Biochemist: The target is an EfeO-type cupredoxin-like domain-containing protein from a Deltaproteobacteria bacterium: MSKQKERTVVIAIKPNERVRNAYDFTYEPTTVHVLAGDKLRFELKDTSLESAFLLFDTPVSNGAFQIAVGSKASPEGKMASFPQSGVHHYRFVGIHEGELIADAYCPSVIVH

The starting nanobody, numbered sequentially, is: EVQLVESGGGLVQAGGSLRLSCVASGISLEGNLLAWYRQPPGNERDWVATIYKSKSIYADSVKGRFTVSRDNAKNTLYLQMNSLEPEDTATYYCWDISDDIWGQGTLVTVSS

The predicted pose of the binder on its target:
Amino acid sequence: MSKQKERTVVIAIKPNERVRNAYDFTYEPTTVHVLAGDKLRFELKDTSLESAFLLFDTPVSNGAFQIAVGSKASPEGKMASFPQSGVHHYRFVGIHEGELIADAYCPSVIVH
Amino acid sequence: EVQLVESGGGLVQAGGSLRLSCVASGISLEGNLLAWYRQPPGNERDWVATIYKSKSIYADSVKGRFTVSRDNAKNTLYLQMNSLEPEDTATYYCWDISDDIWGQGTLVTVSS
């Protein structure tokens, strides 16, 4: 039985330099590979969002379809694991200065 | 008791329209981040739309055809679905992301 690993996805958000009131998102990495039972941490870098969530197409280990990220109570991010093998896409949504922001791109978690 | 109850699903011919409702009881939807998801038969839940206050975003597959809206006085979230296609066949769920509460779903079947 292989050891559980801890990996981190770092999410960064910055204003788009070309479009006013638009934001660019980066995910490091955009595709992360884990084994079932591995721990995965999602960190939201350098942000002052009122709230932010990662919305998954399948439930994570605690049965929820969402992970809250980027709060002062969880500055290091949130841990999750994925019991089902396969490709799991997620979507970033958040609230900044009372406005909804979201990424149209969906990163993925590949569970072996 | 806190619950979300979807209604308005049914059988409709391709090209037709349906309006789904999601009524909340025991909680207020006002000021919450809300979404519609759908689960096609034998598949994972797919994101459809997210709304915060008067701002909304849509999956590419439904843009221009679906409209999410809310009526805070009736504590209700709506999904207007136009130009329906067989690929829209799914169970549709409303989700209060802020409170992490799902409805039980309403089935939409689009016949060719």

Structural biologist: All structures and binding effects here are computed, and would need experiments to confirm them.

Biochemist: What does S56A do in CDR2?

Structural biologist: Predicted binding is unchanged, and the parent sequence stays. Ser56 only grazes the target's Leu100 and alanine makes no lasting contact, so there seems little to lose.

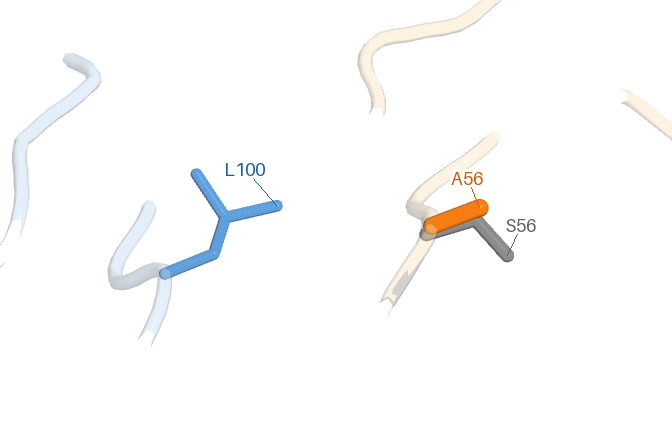
S56A near target Leu100, with the old side chain gray, the new one orange and target residues blue. Throughout, dashed lines are the polar contacts of just the one model drawn; some don't hold up in repeat predictions, and the text doesn't count them.

Biochemist: And Y52L with S56F, both in CDR2?

Structural biologist: Predicted affinity falls sharply. Tyr52 lies against the target's Ile95, Gly98 and Leu100, whereas this candidate cannot be placed reliably. Losing the broad ring could be responsible, but so could the added bulk at 56.

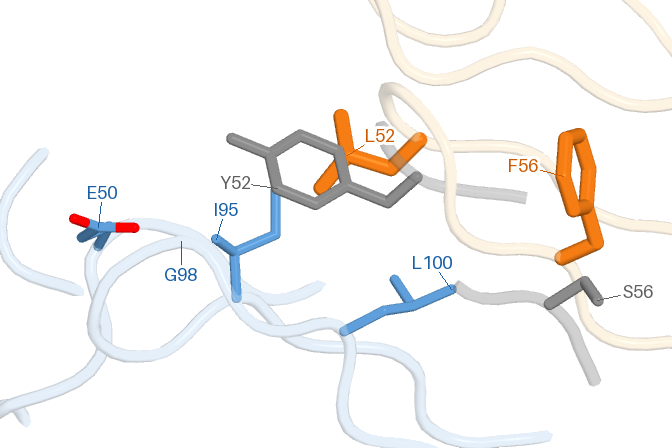
Y52L and S56F with target Ile95, Gly98 and Leu100.

Biochemist: What about Y52W together with S98N in CDR3?

Structural biologist: Predicted binding is improved, and this becomes the parent sequence. Trp52 covers the same three target residues with a larger ring, while Asn98 rests against the target's Phe53, which serine only brushed. The binder's Lys55 gains a hydrogen bond to the target's Gly98 backbone, and its Asp100 reaches Ala64, though its Glu44 leaves Thr58. Fuller packing may explain the gain, but neither replacement can be credited alone.

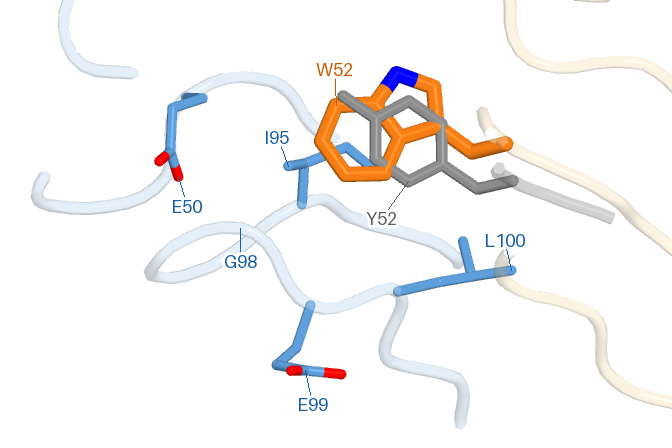
Y52W beside target Ile95, Gly98, Glu99 and Leu100.

Biochemist: How does L33R in CDR1 fare with W52I?

Structural biologist: It comes out far behind in the prediction, with no dependable binding geometry. Leu33 sits against the target's Phe53 and Ile95, a greasy patch that probably accommodates a charge poorly. Isoleucine also offers less surface than Trp52, so either replacement could be at fault.

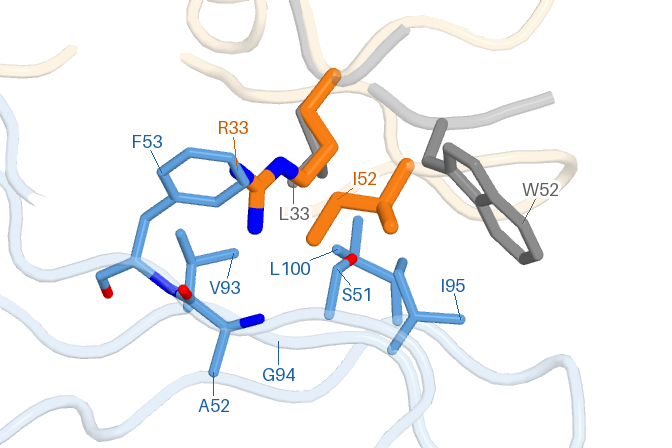
L33R and W52I laid onto the parent's pose, near target Phe53, Val93, Ile95 and Leu100.

Biochemist: Suppose CDR3 takes D99N and D100N.

Structural biologist: That candidate is predicted to bind worse. The binder's position 99 goes from no stable contact to skimming the target's Gln66. Asn100 still meets Ala64 and Gln66, but lacks aspartate's hydrogen bond to the target's Phe65 backbone. That loss may matter, although two negative charges also disappear.

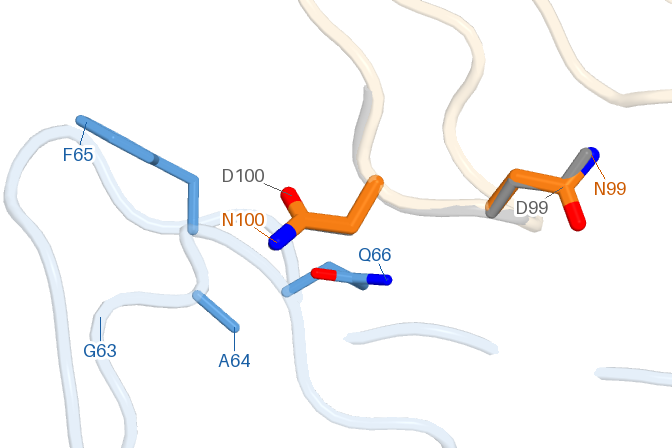
D99N and D100N near target Ala64, Phe65 and Gln66.

Biochemist: What happens with T50Y in CDR2?

Structural biologist: Predicted affinity rises, and Tyr50 joins the parent sequence. Threonine touches the target's Leu100, whereas tyrosine reaches Leu55, Arg91 and Val93 on its strands. The ring suits those hydrophobic side chains and the long stem of arginine. This wider coverage apparently outweighs losing Trp52's contact with Leu100 and Lys55's hydrogen bond to Gly98.

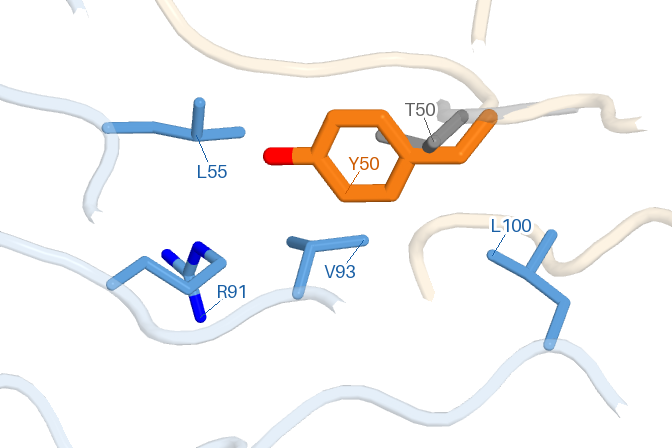
T50Y among target Leu55, Arg91, Val93 and Leu100.

Biochemist: And W52A combined with K55Y in that loop?

Structural biologist: This pair is expected to hurt badly. Ala52 touches the target's Leu100 but gives up tryptophan's contacts with Ile95 and Gly98. Tyr55 also meets Leu100, but cannot reproduce lysine's salt bridge to the target's Glu99. The binder's Lys53 picks up Gly98, which apparently cannot make up for the losses.

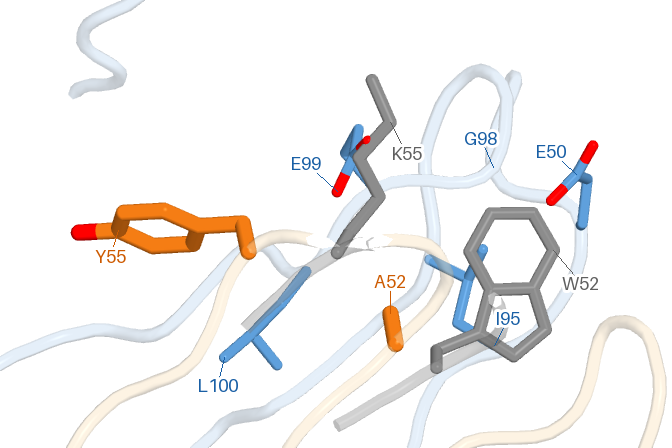
W52A and K55Y with target Ile95, Gly98, Glu99 and Leu100.

Biochemist: What does D100N do by itself?

Structural biologist: It comes out level in the prediction, so the parent sequence keeps aspartate. Here asparagine preserves both the packing against the target's Ala64 and Gln66 and the hydrogen bond to Phe65. The charge therefore looks dispensable. The earlier pair may have suffered from D99N or from the combination, though its parent differed too.

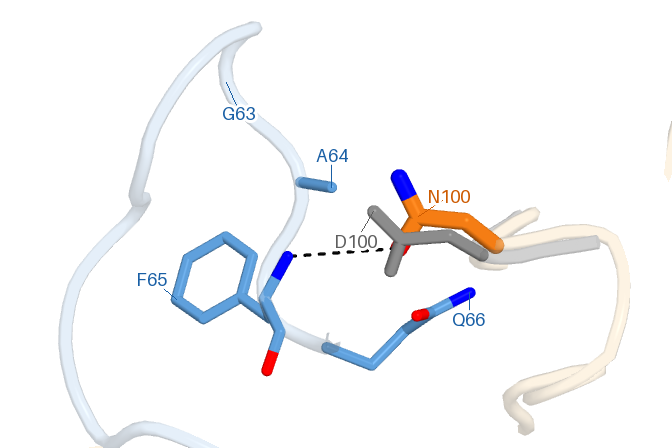
D100N beside target Ala64, Phe65 and Gln66.

Biochemist: How about I51K and K55G in CDR2?

Structural biologist: Predicted binding is greatly reduced. Ile51 only brushes the target's Leu100, but Lys55 leans on it and pairs with Glu99. Neither new residue holds a contact, so the relocated lysine does not restore the salt bridge. A charge at 51 or a flexible glycine could also unsettle the loop.

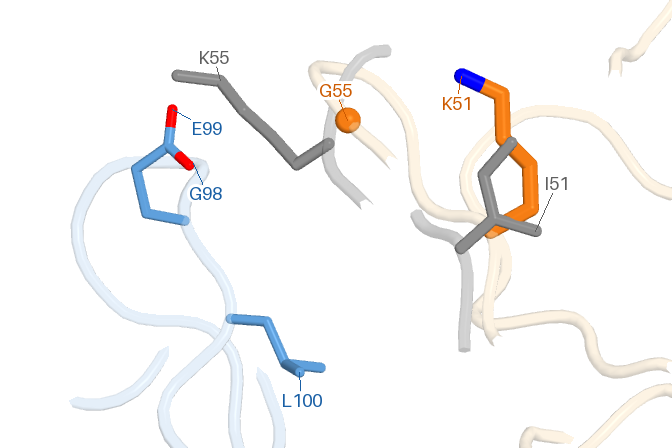
I51K and K55G near target Gly98, Glu99 and Leu100.

Biochemist: What comes of Y50K with S56T?

Structural biologist: Predicted affinity holds about steady, and neither is adopted. Lys50 only skims the target's Leu55, Arg91 and Val93, where tyrosine packs, while Thr56 grazes Leu100 as serine does. The binder's Asp46 gains a salt bridge to Arg91 and Trp52 regains Leu100, which may offset the looser fit.

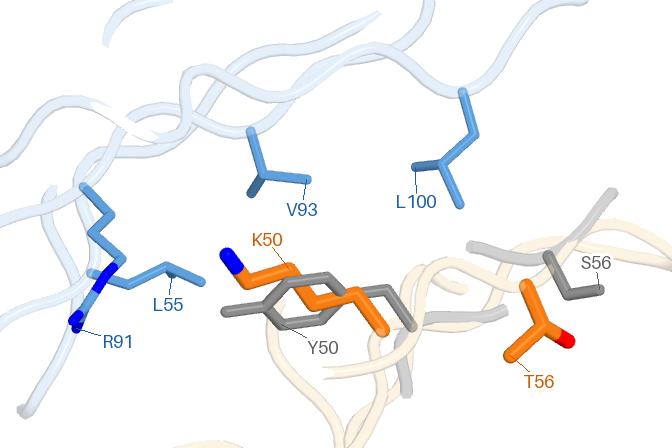
Y50K and S56T with target Leu55, Arg91, Val93 and Leu100.

Biochemist: And a negative charge, with S56D?

Structural biologist: Predicted binding is essentially unchanged, so serine stays. Aspartate makes the same glancing contact with the target's Leu100, suggesting a peripheral position that tolerates various small side chains.

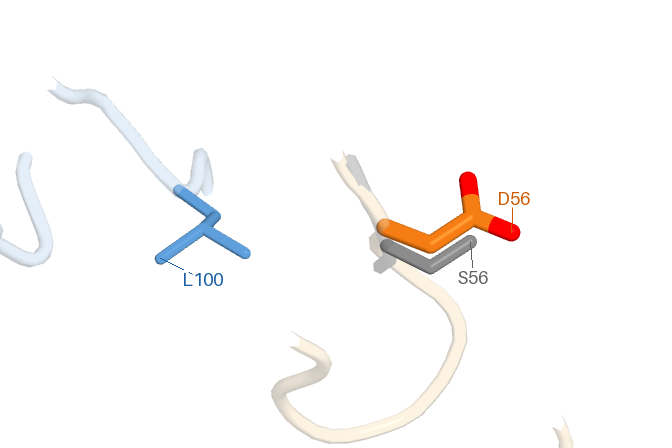
S56D next to target Leu100.

Biochemist: What about Y50F plus K55L?

Structural biologist: The candidate is predicted to bind much worse, and the nanobody shifts on the target. Phe50 keeps the target's Leu55 and Val93 but trades Arg91 for Leu100. The binder's new Leu55 cannot pair with Glu99, and its Asp100 loses the hydrogen bond to Phe65. I suspect the missing salt bridge, though the tyrosine hydroxyl goes at the same time.

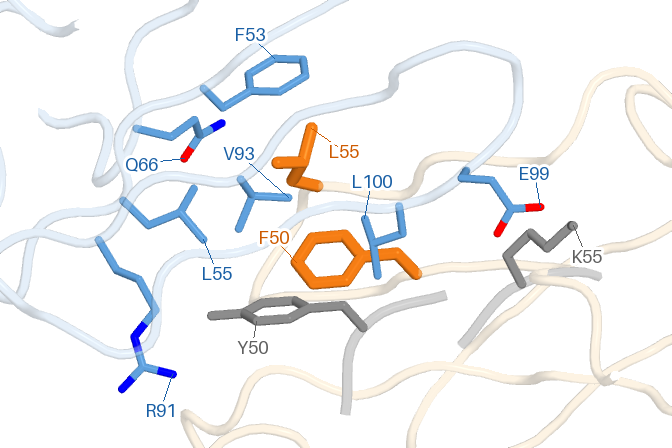
Y50F and K55L with target Leu55, Gln66, Arg91, Val93, Glu99 and Leu100.

Biochemist: How does I57L in CDR2 compare?

Structural biologist: It ties with the parent sequence in the prediction and is not kept. Isoleucine contacts the target's Leu100, and leucine adds Ile101 and Ala102. Both suit this hydrophobic stretch, but the contacts do not explain why the extra reach brings no gain.

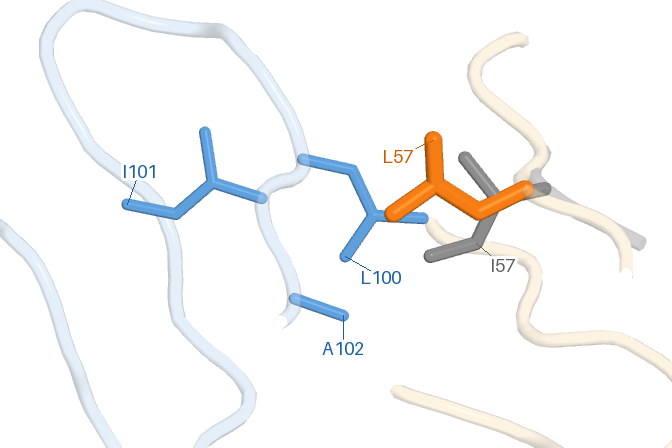
I57L along target Leu100, Ile101 and Ala102.

Biochemist: And K55N together with D100Y?

Structural biologist: Predicted affinity falls steeply, and no trustworthy arrangement of the complex emerges. Asparagine lacks the charge for a salt bridge with the target's Glu99, while tyrosine puts a large ring where aspartate bonds to the Phe65 backbone. Disturbing two separate polar contacts may be too much, but their shares are unknown.

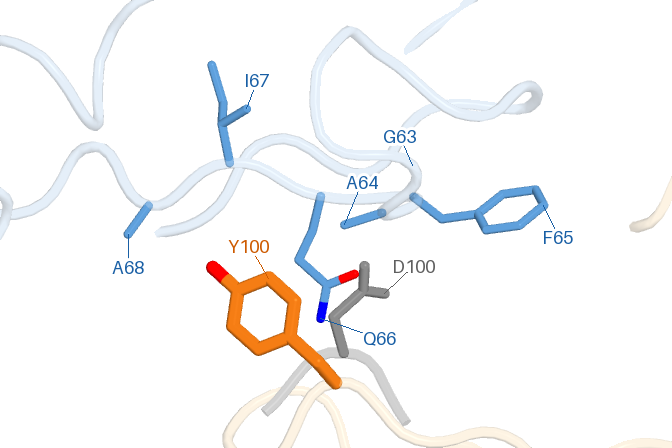
D100Y near target Ala64, Phe65 and Gln66.

Biochemist: What do L33I and I51V do?

Structural biologist: They are expected to help, and both enter the parent sequence. Ile33 keeps leucine's contacts with the target's Phe53 and Val93 and adds Gly94 and Ile95, so its branching may fit this patch better. Val51, like isoleucine, hardly reaches the target's Leu100, while the binder's Trp52 regains that residue and Ile57 adds Ile101. Position 33 is the more visible change, but valine could contribute by adjusting CDR2.

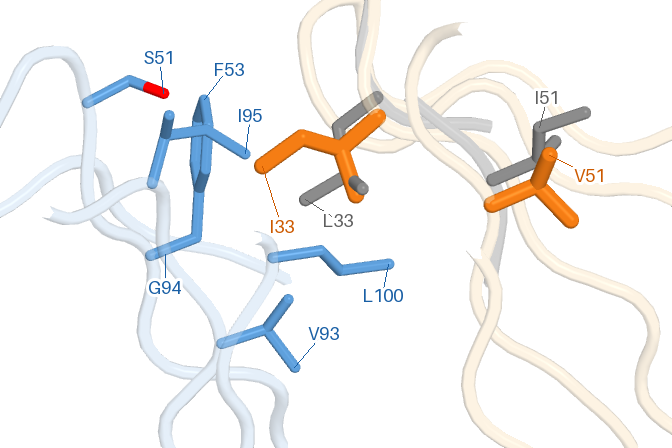
L33I and I51V with target Phe53, Val93, Gly94, Ile95 and Leu100.

Biochemist: And D100L in CDR3?

Structural biologist: It comes out behind in the prediction. Leucine still lies against the target's Ala64 and Gln66, but its side chain cannot hydrogen bond to the Phe65 backbone. The binder's Asn98 also loses its backbone hydrogen bond to Gln66. Since asparagine alone is tolerated at 100, polarity seems to matter more than charge.

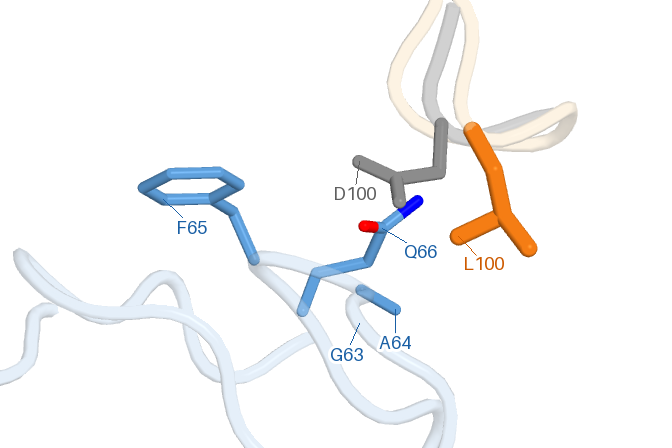
D100L beside target Ala64, Phe65 and Gln66.

Biochemist: Which design is best overall?

Structural biologist: The one carrying L33I, T50Y, I51V, Y52W and S98N, which is predicted to bind far better than the start and has a confidently modelled interface: EVQLVESGGGLVQAGGSLRLSCVASGISLEGNILAWYRQPPGNERDWVAYVWKSKSIYADSVKGRFTVSRDNAKNTLYLQMNSLEPEDTATYYCWDINDDIWGQGTLVTVSS

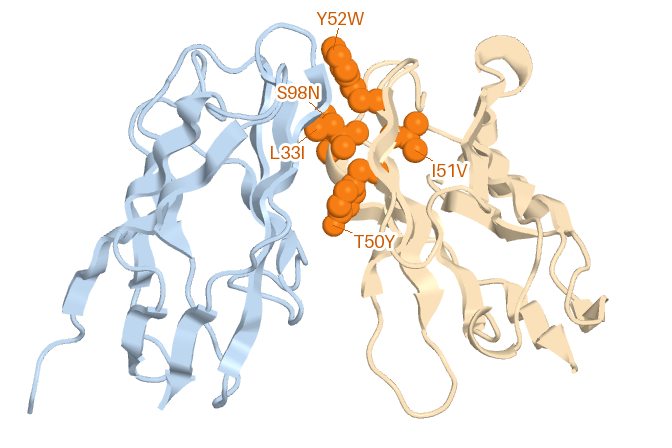
The final complex, with the target pale blue, the binder pale orange and side chains that differ from the start as orange spheres.

Biochemist: So what does this target want from a binder?

Structural biologist: The predictions favor broad hydrophobic coverage of its strands, supported by a few polar contacts. The binder's Ile33 covers the target's Phe53 and Val93 through Ile95, and a large aromatic at 52 spans Ile95, Gly98 and Leu100. Tyrosine at 50 outperforms threonine by reaching Leu55, Arg91 and Val93, although a candidate with lysine there holds level. Either isoleucine or leucine serves at 57.

Among polar contacts, they favor the binder's Lys55 opposite Glu99, and aspartate or asparagine at 100 for the Phe65 backbone. The binder's Ile97 and Asn98 pack against Phe53 and form backbone hydrogen bonds with Gln66. Its Trp47 meets Arg91, and Trp95 and Trp102 meet Phe65, though these tryptophans are never varied.

The predictions argue against leucine at 100 and against neutralizing both CDR3 aspartates together. Losing the ring at 52, replacing Lys55 or putting a charge at 33 also looks risky, although each is seen only alongside another replacement.